# Fitting a nanobody to the strands of a RelE/StbE toxin

How does a binder cover hydrophobic side chains when charged ones sit right beside them? Burying hydrocarbon is generally favorable, but a charge stripped of its water needs a partner. That is the problem posed by our target, a bacterial addiction module toxin of the RelE/StbE family, at a site built mostly from strands.

The target sequence is: MNQYEIIVSKSAAKELSKLPKQVNNKIIKAILALSGDPRPNGAKKLRGISENWRIRIGDYRVIYAVADEILVVDIRKVGHRKDIYE

The starting nanobody is: EVQLVESGGGLVQPGGSLRLSCAASGFTSDIIWVIGWVRRAPGKGEELVARLAIYSGTTYYADSVKGRFTISADISKNTAYLQMNSLRVEDTAVYYCARRLLQGNDPSVKLIWGQGTLVTVSS

Residues are numbered sequentially along each chain, without an antibody numbering scheme. Every structure and every change in binding here is predicted, not measured. We compare each nanobody mutant with the parent, meaning the best design so far.

## CDR3 and the strand surface

We begin with R100Y in CDR3, which is predicted to stabilize the complex. The arginine forms a salt bridge with target D74. Tyrosine hydrogen bonds to that same aspartate and also lies against target I7, A67, I70 and V72. Covering this hydrophobic patch probably outweighs losing both the salt bridge and a hydrogen bond from the backbone of nanobody D106 to target R76. This mutant becomes the parent.

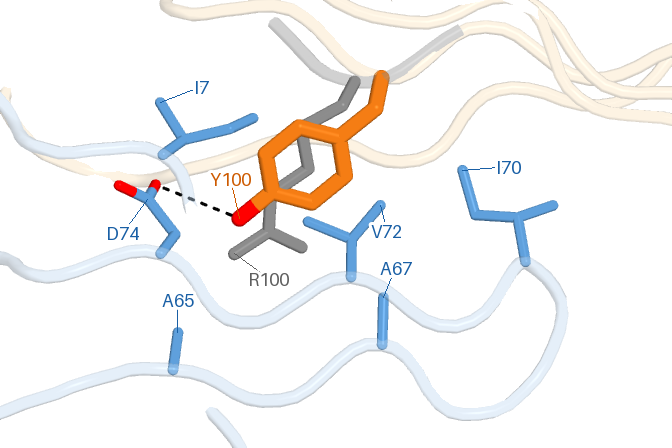
R100Y is shown with the old side chain in gray, the new one in orange, and target I7, A65, A67, I70, V72 and D74 in blue. Here and below, any dashes link polar atoms that lie close in one sampled model; only those that persist from model to model count as bonds in the text.

Further along CDR3, P107I leaves predicted affinity about the same. The proline's backbone hydrogen bonds to target R76, which isoleucine only grazes. Meanwhile nanobody D106 gains a salt bridge and a backbone hydrogen bond to R76, and bonds to the backbone of target K10, while nanobody A53 and Y60 lose their packing. The changes may cancel, and we keep proline.

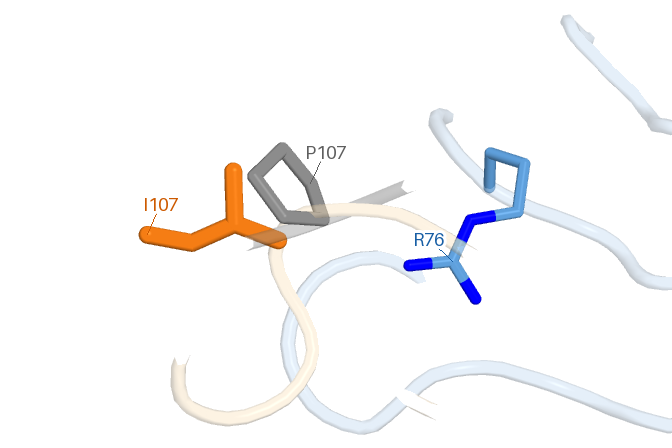
P107I appears beside target R76.

## CDR2 and its neighbors around target E5

R51N, in CDR2, is predicted to destabilize the complex severely. Arginine pairs with target E5 and hydrogen bonds to the backbone of target I70 and L71. Of these, the short, neutral asparagine retains only I70, suggesting that reach and charge matter. Elsewhere, nanobody Y55 loses its hydrogen bonds and Y100 its contact with target I70.

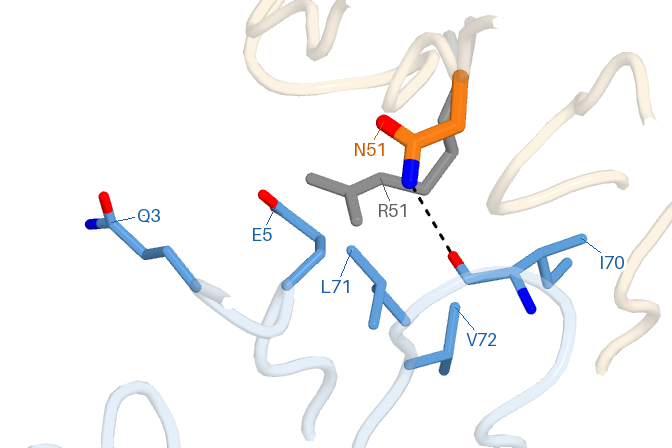
R51N is drawn with target E5, I70 and L71.

With Y55F, also in CDR2, predicted affinity is essentially unchanged. Tyrosine hydrogen bonds to target E5 and the I6 backbone and rests on I7, whereas phenylalanine makes no consistent contact. Apparently those interactions add little overall, perhaps because water can satisfy the same polar groups. The parent stays.

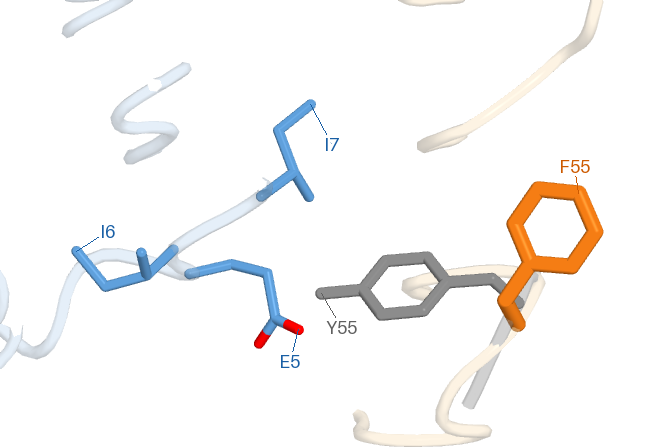
Y55F is shown near target E5, I6 and I7.

Combining R51S with Y100T sharply decreases predicted affinity. Small hydroxyl-bearing residues replace the arginine that reaches target E5 and the ring that covers the hydrophobic patch. This mutant cannot be placed reliably on the target, so we can neither describe new contacts nor divide the loss between the mutations.

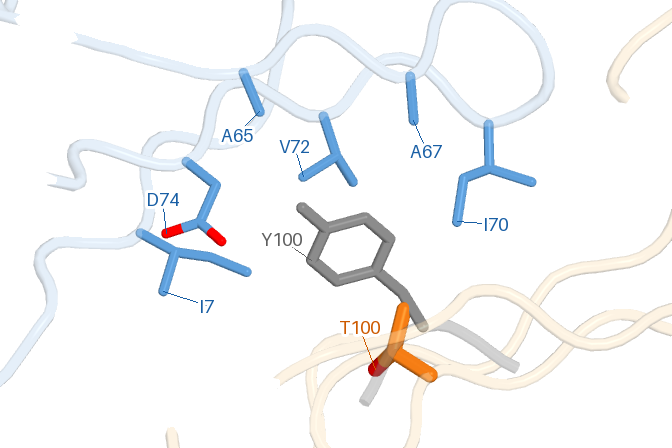
Y100T, with the mutant laid onto the parent's pose, is shown among target I7, A67, I70, V72 and D74.

Together, W33E in CDR1 and A53V in CDR2 are predicted to stabilize the complex. Tryptophan leans on target I7, which glutamate hardly reaches, while valine keeps alanine's contact with target E5. Nanobody R51 gains packing against target I70, although Y55 loses its hydrogen bonds and Y60 leaves target L71. A snugger CDR2 is plausible, but neither mutation can be credited alone. Both enter the parent.

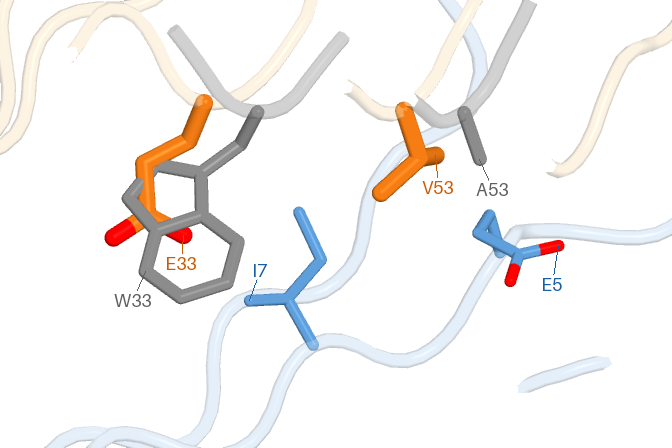
A53V and W33E are drawn with target E5 and I7.

At the new valine, V53H decreases predicted affinity. Contact shifts from target E5 to target I7. The larger, more polar imidazole may fit this spot less well than a compact branched side chain.

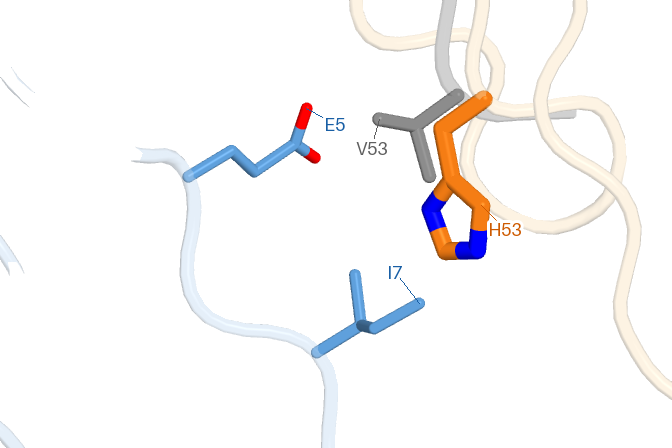
V53H appears alongside target E5 and I7.

R51W brings a large decrease in predicted affinity. Tryptophan is big, but it lacks the charge that pairs with target E5 and the guanidinium that bonds to the backbone of target I70 and L71. The modelled arrangement is too uncertain to interpret, though size alone seems insufficient here.

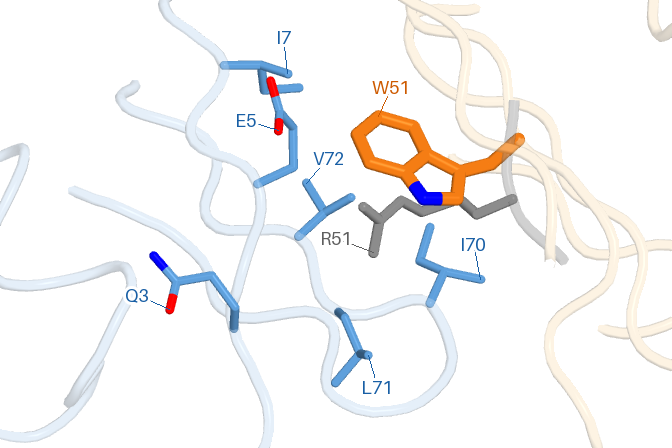
R51W is shown amid target E5, I7, I70 and L71.

## CDR3 near target R76

Back in CDR3, L102S increases predicted affinity and is carried forward. Leucine only brushes target R76, and serine has no lasting target contact, so the contacts do not explain the gain. Removing a poorly buried hydrophobic group, or changing the loop's flexibility, might contribute.

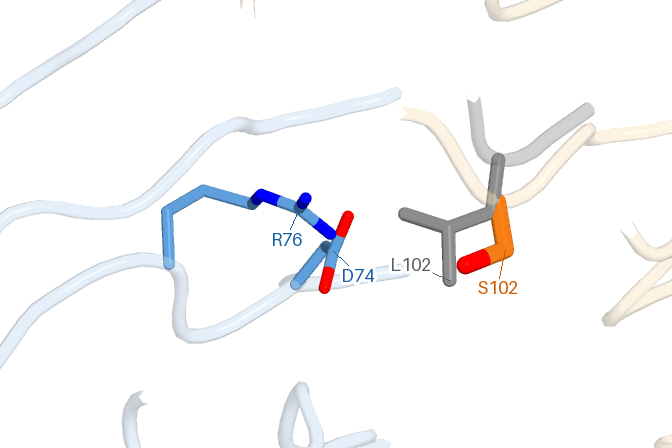
L102S is drawn near target D74 and R76.

Nearby, G104D makes no appreciable difference to predicted affinity. Glycine skims target R76, whereas aspartate settles against target K10 and S11, hydrogen bonding to the serine's side chain and backbone. The cost of desolvating a carboxylate may offset these contacts. The parent keeps glycine.

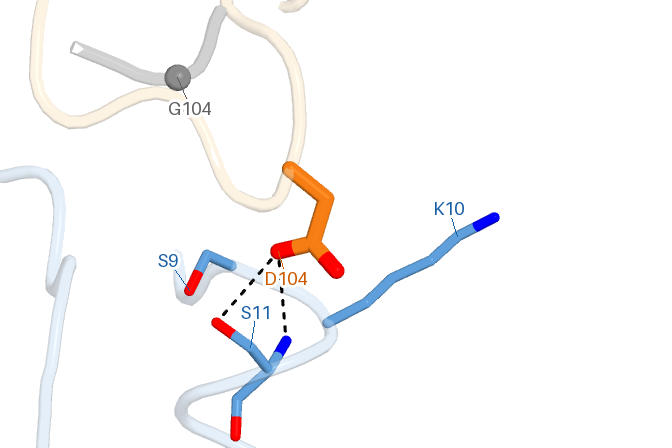
G104D is shown with target S9, K10 and S11, with the parent laid onto the mutant's pose.

## The hydrophobic patch and its acidic rim

The mutant carrying V53N in CDR2 and L111K in CDR3 is predicted to destabilize the complex greatly. Asparagine stays against target E5 and adds a hydrogen bond to it. Lysine exchanges leucine's packing against target E69 and I70 for a salt bridge with E69 and contact with A67. The new polar interactions apparently fail to repay the lost nonpolar surface, though either mutation could dominate.

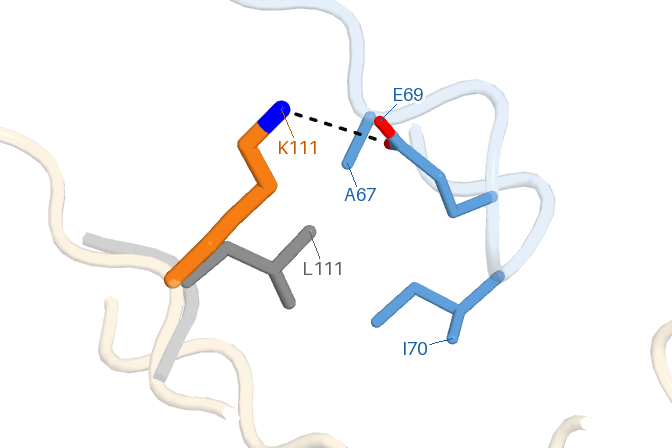
L111K appears with target A67, E69 and I70.

Predicted affinity falls steeply with Y100N. Asparagine preserves the hydrogen bond to target D74 but gives up the ring's packing against target I7, A67 and I70. Nanobody E33 also acquires a salt bridge with target R76, while coming close to the like-charged D74. Since the hydrogen bond survives, we can infer that much of tyrosine's value lies in its ring.

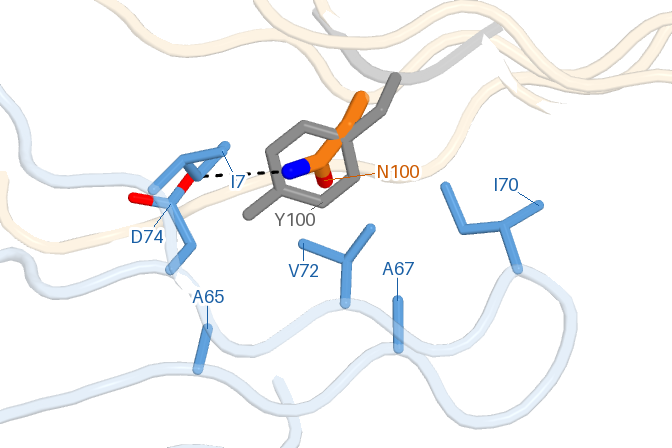
Y100N is drawn among target I7, A67, I70, V72 and D74.

In CDR2, V53Y is predicted to destabilize the complex. Tyrosine maintains contact with target E5 and extends to target I7, yet touching more does not help. As with histidine, a ring may be too bulky to sit comfortably here.

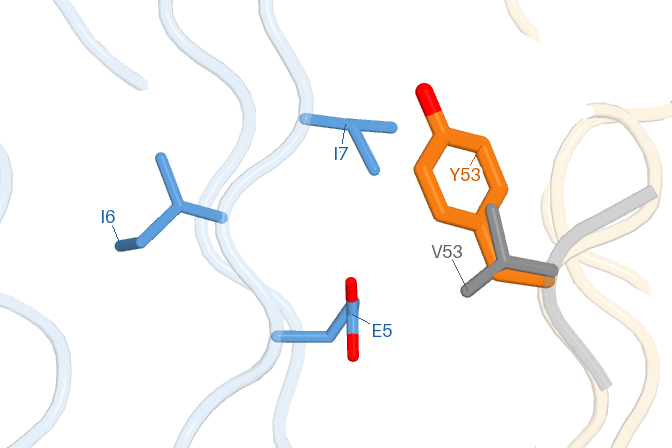
V53Y is shown beside target E5, I6 and I7.

Pairing Y100R with L111V strongly decreases predicted affinity. Arginine recovers its salt bridge with target D74, but abandons the hydrophobic patch and approaches the positive target R76. Valine still touches target I70 but loses E69. Our earlier comparison at position 100 suggests that arginine bears some of the cost, while valine's share is unknown.

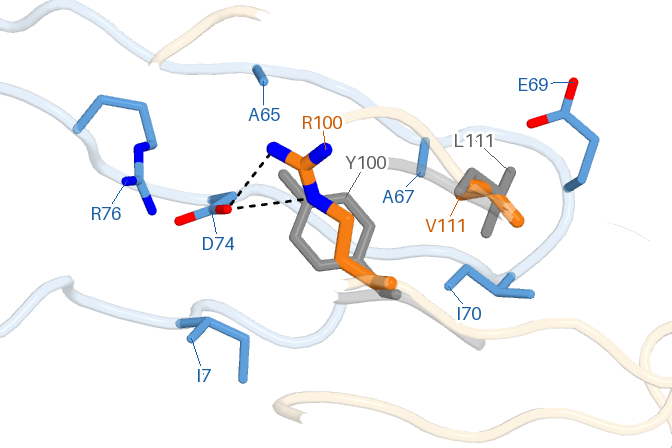
Y100R and L111V are drawn with target I7, E69, I70, D74 and R76.

V34I in CDR1, together with R51K, lowers predicted affinity. Isoleucine keeps valine's contact with target V72 but trades I70 for I7. Lysine still bonds to the backbone of target I70 and L71, yet loses arginine's packing and its salt bridge with target E5. Lysine may be unable to span both sites, although the accompanying mutation prevents a clean comparison.

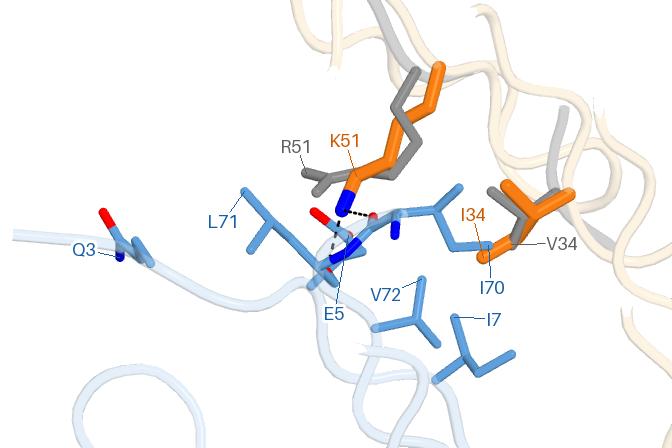
R51K and V34I appear with target E5, I7, I70, L71 and V72.

For V34L with L111H, the prediction is a much less stable complex. Leucine at 34 touches target V72 but no longer I70, and histidine at 111 meets target A67 in place of E69 and I70. Both positions withdraw from target I70, a plausible cause that we cannot assign to either alone.

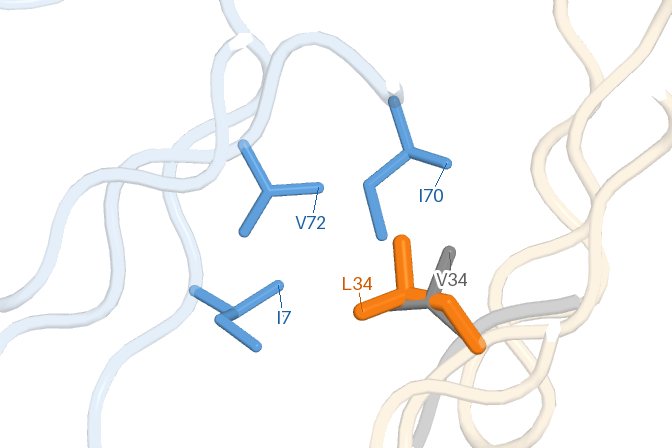
V34L is shown next to target I7, I70 and V72.

## The flanks at target E5 and I63

T58H in CDR2 and P107M in CDR3 jointly increase predicted affinity. Threonine scarcely reaches target E5, whereas histidine rests against it and forms a hydrogen bond. Proline, which in this parent just grazes target S50, gives way to a methionine lying against target I63 and K77. The backbone of nanobody V109 also gains a hydrogen bond to target S50. Either flank, or both, could supply the benefit, and we keep both mutations.

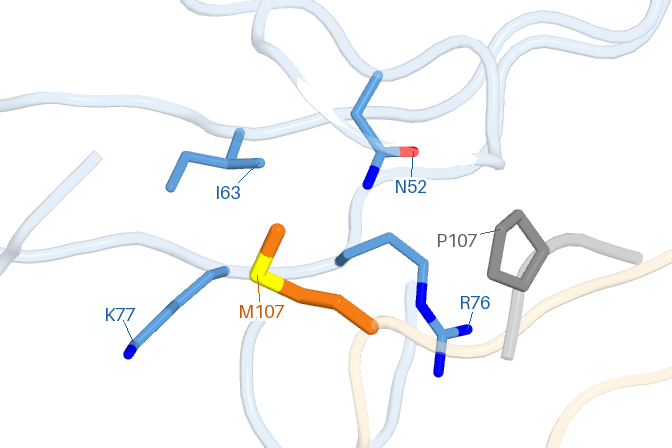
P107M is drawn with target N52, I63, R76 and K77, with the parent laid onto the mutant's pose.

## The whole interface

The best design overall carries W33E, A53V, T58H, R100Y, L102S and P107M. Its predicted affinity is far higher than that of the starting nanobody, and its interface is modelled with confidence.

Its sequence is: EVQLVESGGGLVQPGGSLRLSCAASGFTSDIIEVIGWVRRAPGKGEELVARLVIYSGHTYYADSVKGRFTISADISKNTAYLQMNSLRVEDTAVYYCARYLSQGNDMSVKLIWGQGTLVTVSS

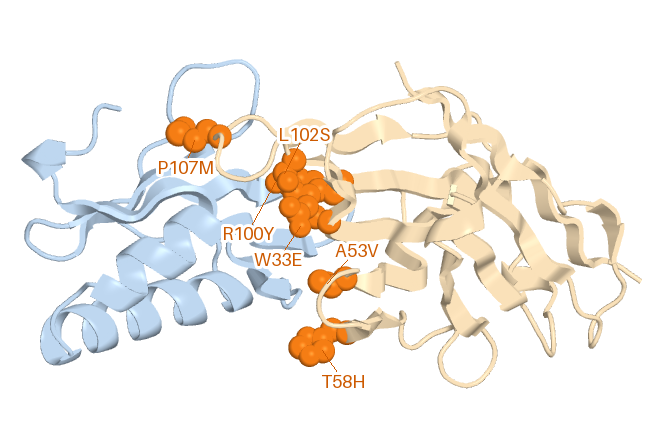
The whole complex shows the target in pale blue and the nanobody in pale orange, with side chains that differ from the start as orange spheres.

So what does this target want from a binder? The predictions favor anchors at nanobody positions 51 and 100. Arginine at 51 links target E5 to the backbone of I70 and L71. Tyrosine at 100 covers target I7, A67 and I70 while offering a hydroxyl to D74, answering hydrocarbon and charge with the same side chain.

Around these, the predictions favor aliphatic residues of the appropriate size: valine at nanobody positions 34 and 53, and leucine at 111. Framework L48 and W113 also rest on the target's E69 to L71 stretch, though no mutant tests them. On the nanobody's flanks, histidine at 58 and methionine at 107 are favored as a pair, and serine is preferred to leucine at 102.

The predictions argue against shrinking either anchor, putting a ring at 53, or giving up packing around target I70 for extra polar contacts. They favor a binder that keeps the hydrophobic patch covered while giving the neighboring acids a partner.